Scientist: The target is a nicotinamidase-related amidase from Pseudomonadota, possibly a single domain of it: MIELLKGFPSNVVAIACHGNVSRQDYDDVLIPAVEKALQSHDKVRMLYEVAPDFTGYDAGAAWEDFKTGMVHFTKWDRIAVITDIEWIAGAVKIFGVFLPSSVRVYPLAEAAQARLWITQAP

The starting minibinder is: SASARALARRIKREIRRLKRLLRRLKKRLEDNGLEDSEEAAFIDIFLKVLDRIDDEADSDDEEELEALSKILQFVRALVKGLEEEIDEKQQ

A model of the two together, with the target as the first chain:
Amino acid sequence: MIELLKGFPSNVVAIACHGNVSRQDYDDVLIPAVEKALQSHDKVRMLYEVAPDFTGYDAGAAWEDFKTGMVHFTKWDRIAVITDIEWIAGAVKIFGVFLPSSVRVYPLAEAAQARLWITQAP
Amino acid sequence: SASARALARRIKREIRRLKRLLRRLKKRLEDNGLEDSEEAAFIDIFLKVLDRIDDEADSDDEEELEALSKILQFVRALVKGLEEEIDEKQQ
């Protein structure tokens, strides 16, 4: 499931992924939040937390997650991924080299640092 | 170790298969005048990502290779989604 996190400025889409993430989670939670932020802002930011109880994606969810990021990729100025899962951190580091956004990976213990960075003025 | 080398060989074999598919998809886009499309840009990114995974698969660390295998499974799912989208648009 995808939880929309509260307490962030309107240019920040902040989510936490729990358990299994389905295509419906992207359609119902993430995509509407991204679209809403882009209605009010030229540039948006992502805080993407992978919670300790995360178990995986449905196959279709992986493509939709990537496509959502890439369709608007020039609009993302900062992306913070918070995870202790090694392969996810590795994937973010590899893909991040080829994205125009500033991308950072944080362990769960440093979630406060991620929140500070993602809300920081330019 | 022998098991790490076997896993690395399996990773590199899958990378070669995915790169061949991506090159075929790129040629299809180019043949249809779509070399500047979003789909062509995704293919270029995936080819670069696969090259990076290939370089990292020179490791002898089985845990590192298992993480790379999971990253590669994720890339495979992305390539499959891209292929299906290209197929739908050309139908």
């Amino acid at each position: 499931m995808i939880e929309l996190l509260k307490g962030f400025p309107s240019n920040v889409v902040a989510i936490a992924c729990h358990g299994n993430v389905s295509r419906q989670d992207y359609d119902d939670v993430l995509i509407p939040a991204v679209e809403k932020a882009l209605q009010s802002h030229d540039k948006v930011r992502m805080l993407y937390e992978v919670a300790p109880d995360f178990t995986g994606y449905d196959a279709g969810a992986a493509w939709e997650d990537f496509k959502t990021g890439m369709v608007h990729f020039t609009k993302w100025d900062r992306i913070a991924v918070i995870t202790d899962i090694e392969w996810i951190a590795g994937a973010v580091k590899i893909f991040g080299v080829f994205l125009p956004s500033s991308v950072r990976v944080y362990p769960l213990a440093e979630a406060a640092q991620a929140r500070l960075w993602i809300t920081q003025a330019p | 170790s022998a098991s790490a080398r076997a896993l690395a060989r399996r990773i590199k074999r899958e990378i070669r298969r995915l790169k061949r598919l991506l090159r075929r998809l790129k040629k299809r886009l180019e043949d249809n005048g779509l070399e500047d499309s979003e789909e062509a840009a995704f293919i270029d990114i995936f080819l670069k990502v696969l090259d990076r995974i290939d370089d990292e698969a020179d490791s002898d660390d089985e845990e590192e290779l298992e993480a790379l295998s999971k990253i590669l499974q994720f890339v495979r799912a992305l390539v499959k989604g891209l292929e299906e989208e290209i197929d739908e648009k050309q139908q």

Colleague: Every structure and binding outcome here is predicted, and nothing has been measured.

Scientist: The binder's second helix has Phe42 against the target's Trp63, Phe66 and Met70, and Phe46 against Trp63, Phe66 and Phe95. Quick check on methionine in place of Phe42 with leucine in place of Phe46: gain, loss, or wash?

Colleague: A predicted gain, so this becomes the working design. Met42 keeps the old partners and adds the target's Lys67, while Leu46 retains Phe66 and Phe95. Slimmer side chains may fit this aromatic surface more easily, though neither substitution can take the credit alone.

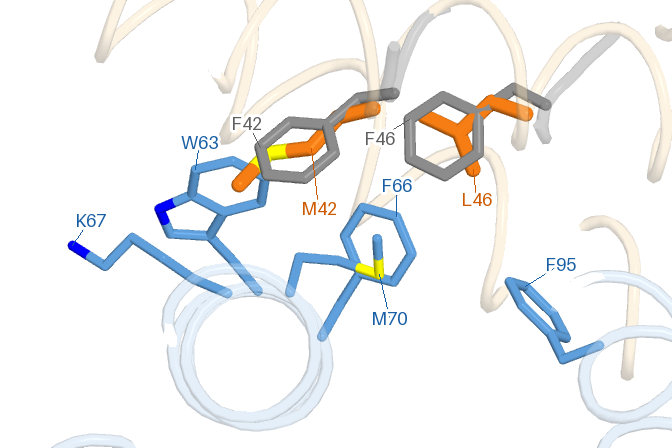
Methionine in place of Phe42 and leucine in place of Phe46 near target Trp63, Phe66, Lys67, Met70 and Phe95, with old side chains gray, new ones orange and target residues blue. Each close-up shows one of several predicted models, with close polar atoms joined by dashes; a bond that most other predictions lack is treated as absent in the text.

Scientist: Leu46 now meets the target's Phe66 and Phe95, and Arg52 meets its Ile94. Which way does affinity move with phenylalanine in place of Leu46 and methionine in place of Arg52?

Colleague: Downward, in the prediction. Phe46 touches the same residues as leucine, and Met52 adds the target's Val97 and Phe98, but the binder's Ala77 loses target Ala59. The restored ring may hold the helices slightly away, although methionine could also be responsible.

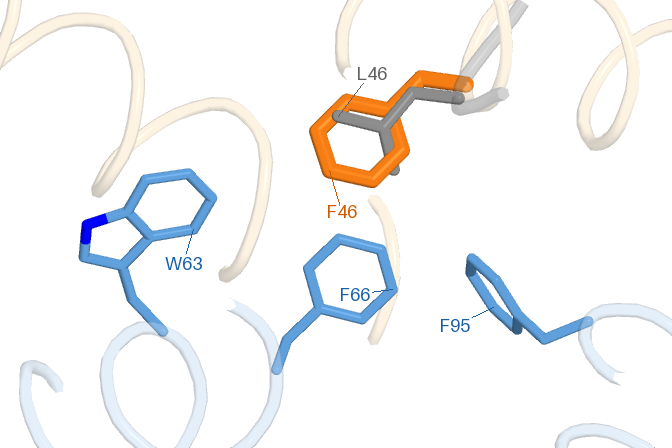
Phenylalanine in place of Leu46, with target Trp63, Phe66 and Phe95.

Scientist: Ile45 rests on the target's Met70 and Leu82 on its Trp63, while Glu56 grazes Ile94 and Gly81 grazes Trp63. Would phenylalanine in place of both Ile45 and Glu56, asparagine in place of Gly81 and glutamine in place of Leu82 hurt binding?

Colleague: Yes, it's predicted to hurt badly. No reliable bound arrangement emerges, so there are no new contacts to read. Added bulk and a polar residue beside the target's Trp63 are both plausible causes.

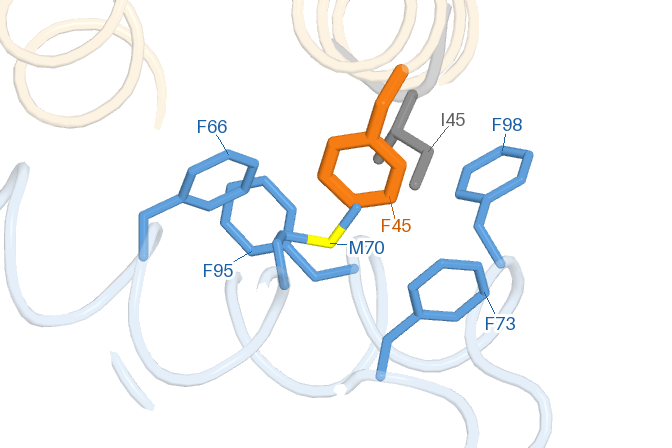
Phenylalanine in place of Ile45, with target Phe66, Met70, Phe73, Phe95 and Phe98.

Scientist: In the binder's third helix, Leu78 touches the target's Ala62, Phe66 and Phe95. Before I order isoleucine in place of Leu78, does it hurt binding?

Colleague: No, it's expected to help, and it joins the working design. Ile78 adds the target's Trp63, and the binder's Ile45 gains Phe66 and Phe98, although Leu46 and Phe74 let go of Phe95. Isoleucine branches closer to the backbone, which may let both helices settle more snugly.

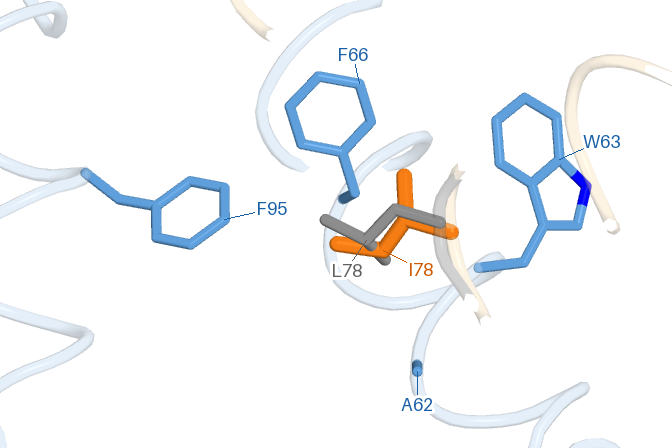
Isoleucine in place of Leu78, with target Ala62, Trp63, Phe66 and Phe95.

Scientist: That leaves Leu46 on the target's Phe66. In your opinion, does tyrosine in place of Leu46 push affinity up or down?

Colleague: Far down, as modelled. Tyr46 reaches the target's Phe95 too, but the binder's Met42 loses Lys67, and Ile45 loses Phe66 and Phe98. A bulky ring with a hydroxyl probably fits this oily spot poorly and displaces its neighbors.

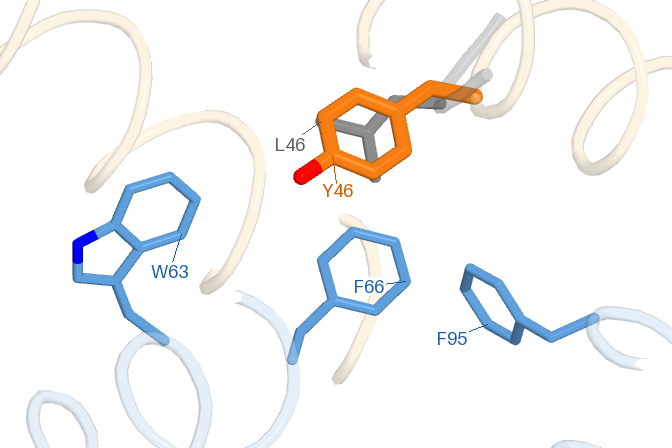
Tyrosine in place of Leu46, with target Trp63, Phe66 and Phe95.

Scientist: Met42 lies against the target's Trp63, Phe66, Lys67 and Met70. Is tryptophan in place of Met42 a gain, a loss, or a wash?

Colleague: A predicted wash, so methionine stays. Trp42 extends to the target's Val71, while the binder's Ile45 loses Phe66 and Met70. The gain and the losses may cancel.

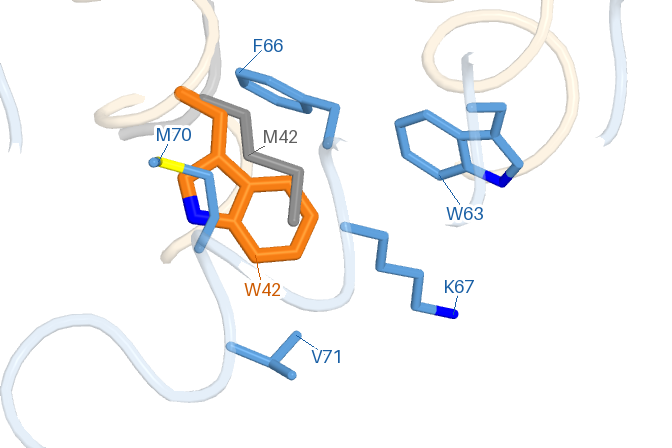
Tryptophan in place of Met42, with target Trp63, Phe66, Lys67, Met70 and Val71.

Scientist: Leu46 touches the target's Phe66, Val49 its Ile94, Phe95 and Phe98, Arg52 its Ile94, and Lys70 its Trp87. Where does affinity go with glutamine in place of Leu46, threonine in place of Val49, lysine in place of Arg52 and arginine in place of Lys70?

Colleague: The prediction goes downward. Gln46 only brushes the target's Phe66 and Phe95, and Thr49 loses Phe98, while Lys52 and Arg70 keep their partners. I suspect the polar groups at 46 and 49, which give up water to face a surface offering few hydrogen bonds.

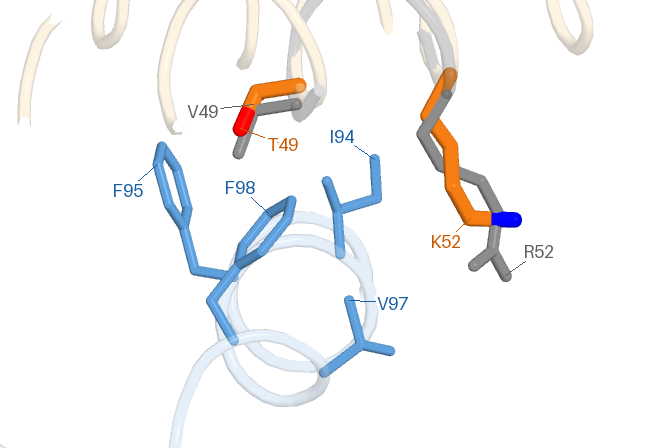
Threonine in place of Val49 and lysine in place of Arg52, with target Ile94, Phe95, Val97 and Phe98.

Scientist: Ile71 sits on the target's Trp87, Gly90 and Ala91. Would threonine in place of Ile71 weaken binding?

Colleague: No, likely no real effect, and isoleucine stays. Thr71 keeps the target's Ala91 and hydrogen-bonds to the backbone of Trp87, which may repay the lost packing.

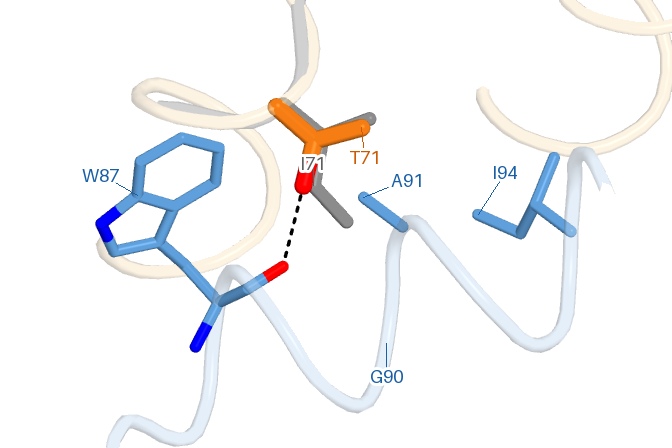
Threonine in place of Ile71, with target Trp87, Gly90, Ala91 and Ile94.

Scientist: Lys48 leans on the target's Phe98, and Leu68 has no lasting contact. Before I order tyrosine in place of Lys48 with phenylalanine in place of Leu68, does binding suffer?

Colleague: Yes, it's predicted to suffer. Tyr48 still meets the target's Phe98 and Phe68 skims Ile94, but the binder's Val49 loses Phe98. The new rings seem to add little while disturbing existing packing.

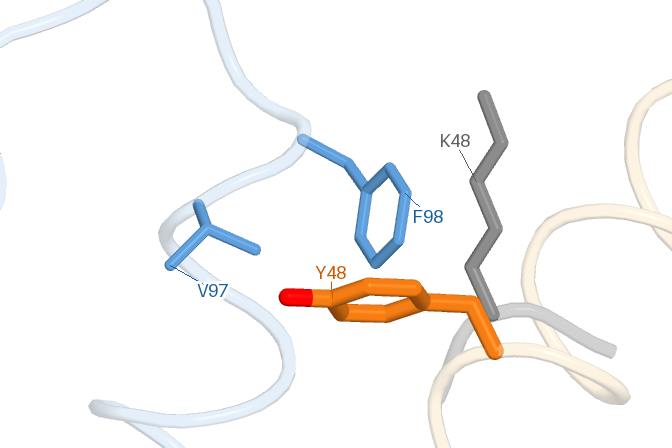
Tyrosine in place of Lys48, with target Val97 and Phe98.

Scientist: Ala41 and Glu56 have no steady partners, Arg52 touches the target's Ile94, and Phe74 its Tyr57, Ala62 and Trp87. Do you see affinity going up or down with histidine in place of Ala41, valine in place of Arg52, glutamine in place of Glu56 and tryptophan in place of Phe74?

Colleague: Up, by the prediction, and this becomes the working design. His41 reaches the target's Met70 and Phe73, Val52 adds Phe98, Gln56 brushes Ile94, and Trp74 adds Asp65 and Phe95. Wider coverage of the hydrophobic face probably helps, but this variant can't separate the contributions.

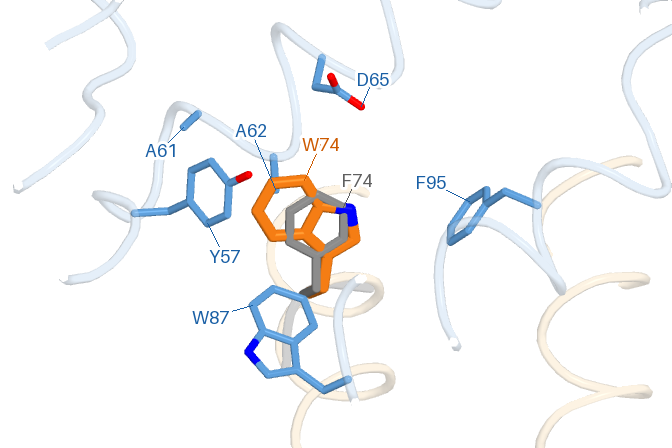
Tryptophan in place of Phe74, with target Tyr57, Ala61, Ala62, Asp65, Trp87 and Phe95.

Scientist: With those contacts, and Ile71 on the target's Trp87, Gly90, Ala91 and Ile94, take valine in place of His41, leucine in place of Gln56, tryptophan in place of Ile71 and alanine in place of Trp74. Gain, loss, or wash?

Colleague: A large predicted loss, with no dependable placement on the target. Alanine probably leaves a hollow where the ring sat, and Trp71 may crowd the target's helix at Gly90 and Ala91, though the cause isn't isolated.

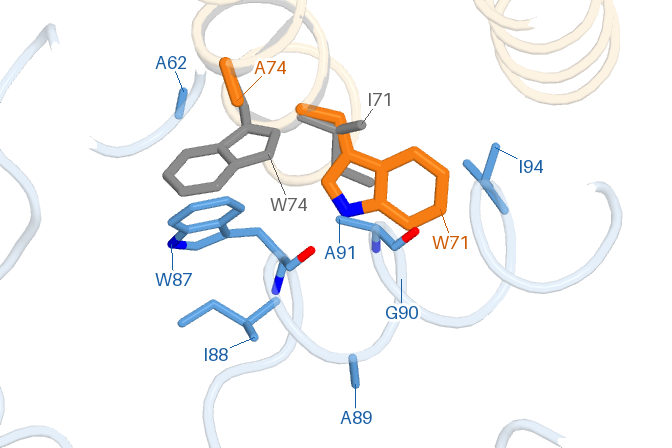
Tryptophan in place of Ile71 and alanine in place of Trp74, laid onto the earlier design's pose, with target Ala62, Trp87, Gly90, Ala91 and Ile94.

Scientist: Trp74 spans the target's Tyr57, Ala62, Asp65, Trp87 and Phe95. Which way does affinity move with phenylalanine in place of Trp74?

Colleague: It's predicted to stay put, and we keep tryptophan. Phe74 loses the target's Asp65 and Phe95 at no evident cost. Either ring seems sufficient, so the earlier gain probably owes more to the substitutions at 41, 52 or 56.

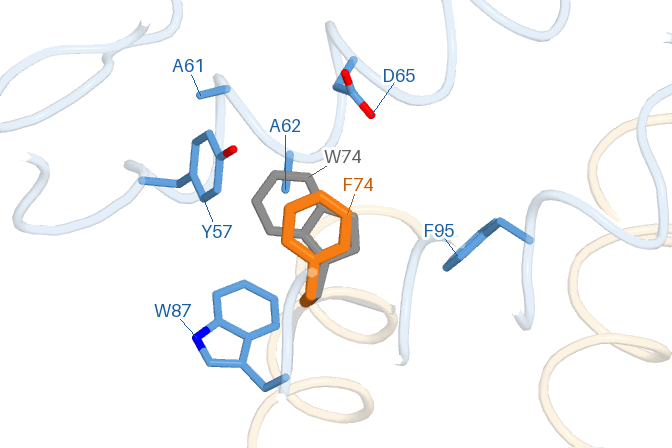
Phenylalanine in place of Trp74, with target Tyr57, Ala61, Ala62, Asp65, Trp87 and Phe95.

Scientist: Lys70 lies along the target's Trp87. Would arginine in place of Lys70 hurt?

Colleague: No real effect is expected, so lysine remains. Arg70 meets the same target ring, and both long, positive side chains can presumably lie across it.

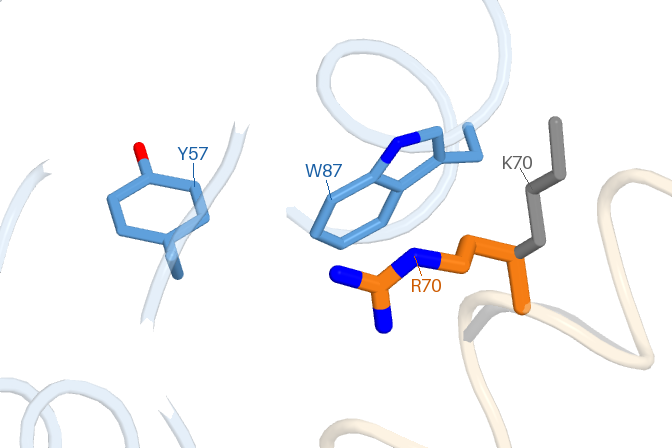
Arginine in place of Lys70, with target Tyr57 and Trp87.

Scientist: Leu46 touches the target's Phe66, while Glu85 touches its Trp63 and forms a salt bridge with its Lys67. Before isoleucine in place of Leu46 and phenylalanine in place of Glu85 go on the order sheet, do they hurt binding?

Colleague: No, the pair is modelled as essentially neutral and isn't kept. Ile46 holds the target's Phe66, and Phe85 rests on Trp63 and Lys67. Nonpolar contact may make up for the salt bridge.

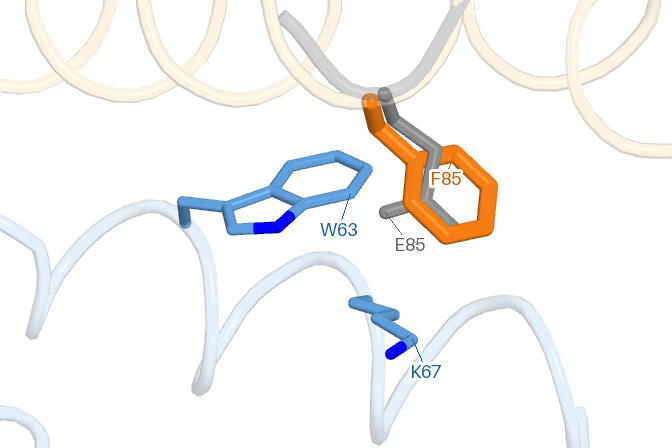
Phenylalanine in place of Glu85, with target Trp63 and Lys67.

Scientist: Glu38 grazes the target's Met70 and Val71, and Leu82 rests on its Trp63. What's your view of glutamine in place of Glu38 with phenylalanine in place of Leu82: up or down?

Colleague: Neither, the prediction suggests, so the working design stands. Gln38 settles on the target's Val71, Phe82 keeps Trp63, and the binder's Glu85 gains a hydrogen bond to Trp63. These look like tolerant edge positions.

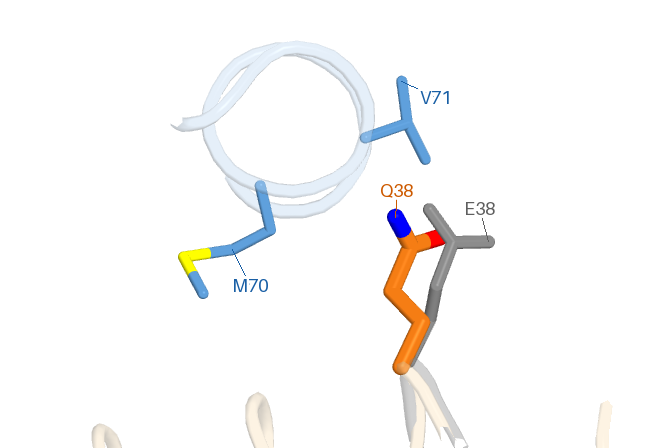
Glutamine in place of Glu38, with target Met70 and Val71.

Scientist: In this working design, Ile71 covers the target's Trp87, Gly90, Ala91 and Ile94. Is threonine in place of Ile71 a gain, a loss, or a wash here?

Colleague: A computed wash again, and we leave it out. Thr71 keeps the target's Ala91 and bonds to the Trp87 backbone, suggesting the same trade of packing for a hydrogen bond.

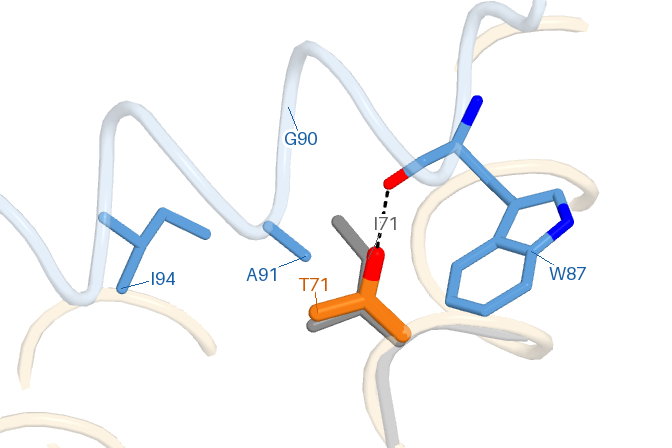
Threonine in place of Ile71, with target Trp87, Gly90, Ala91 and Ile94.

Scientist: Leu68 has no steady partner, and Lys70 touches the target's Trp87. Where does affinity move with lysine in place of Leu68 and arginine in place of Lys70?

Colleague: Nowhere, as predicted here, so neither is adopted. Arg70 keeps the target's Trp87, and Lys68 stays clear of the interface, which probably explains why its charge is tolerated.

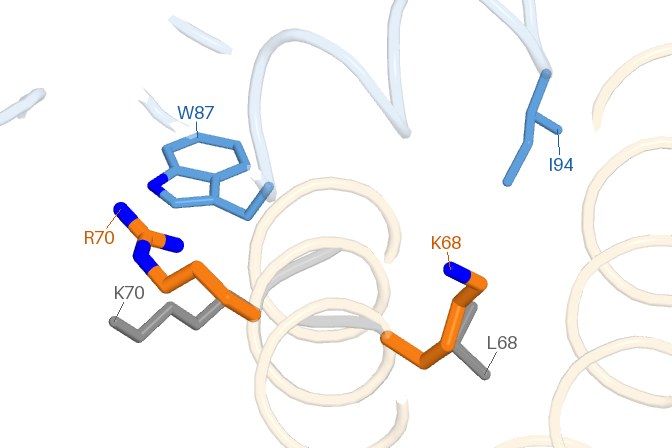
Arginine in place of Lys70 and lysine in place of Leu68, with target Trp87 and Ile94.

Scientist: Met42 touches the target's Trp63, Phe66, Lys67 and Met70, Lys70 its Trp87, and Ile71 its Trp87, Gly90, Ala91 and Ile94, while Gly81 grazes Trp63. Would valine in place of both Met42 and Ile71, isoleucine in place of Lys70 and methionine in place of Gly81 hurt?

Colleague: Yes, it's predicted to hurt a great deal. Val42 loses the target's Lys67 and Met70, and Val71 loses Gly90 and Ile94. Ile70 keeps Trp87, and Met81 meets Ala59 and Trp63. The valines may be too short, or Met81 may prop the binder away.

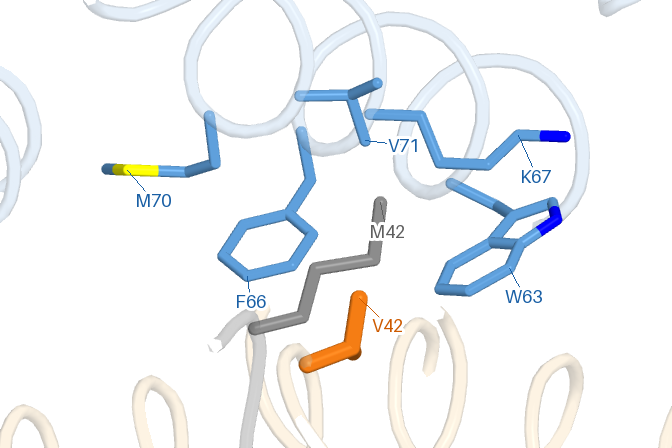
Valine in place of Met42, with target Trp63, Phe66, Lys67, Met70 and Val71.

Scientist: Which design comes out best overall?

Colleague: The working design with His41, Met42, Leu46, Val52, Gln56, Trp74 and Ile78. It has a confidently modelled interface and is predicted to bind far better than the start: SASARALARRIKREIRRLKRLLRRLKKRLEDNGLEDSEEAHMIDILLKVLDVIDDQADSDDEEELEALSKILQWVRAIVKGLEEEIDEKQQ

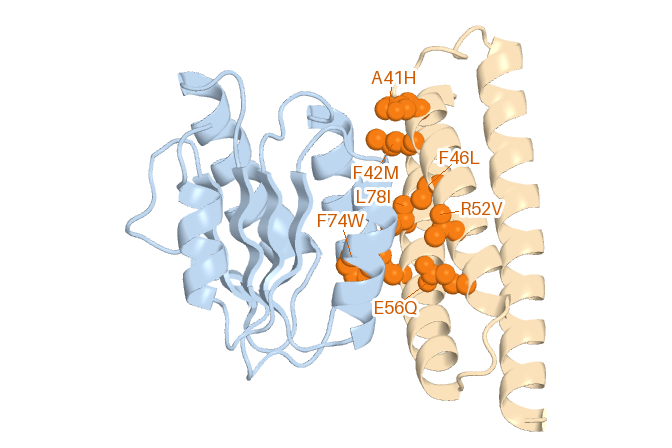
The whole final complex, with the target pale blue, the binder pale orange and side chains that differ from the start as orange spheres.

Scientist: So what does this target want from a binder?

Colleague: The predictions favor two helices fitted closely over its Trp63, Phe66, Met70, Trp87, Ile94, Phe95 and Phe98. At the center, they favor aliphatic side chains at binder positions 45, 46, 49 and 78, with isoleucine beating leucine at 78. Position 42 suits a long side chain such as methionine or tryptophan, 74 takes tryptophan or phenylalanine, and 71 takes isoleucine or a hydrogen-bonding threonine. His41 and Val52 extend the coverage, though their benefit appears only in combination. Positions 70, 82 and 85 are more forgiving.

The clearest thing to avoid is tyrosine at 46. Combined substitutions also caution against phenylalanine there, polar groups at 46 and 49, added rings at 45, 48 or 71, and short side chains at 42 or 74.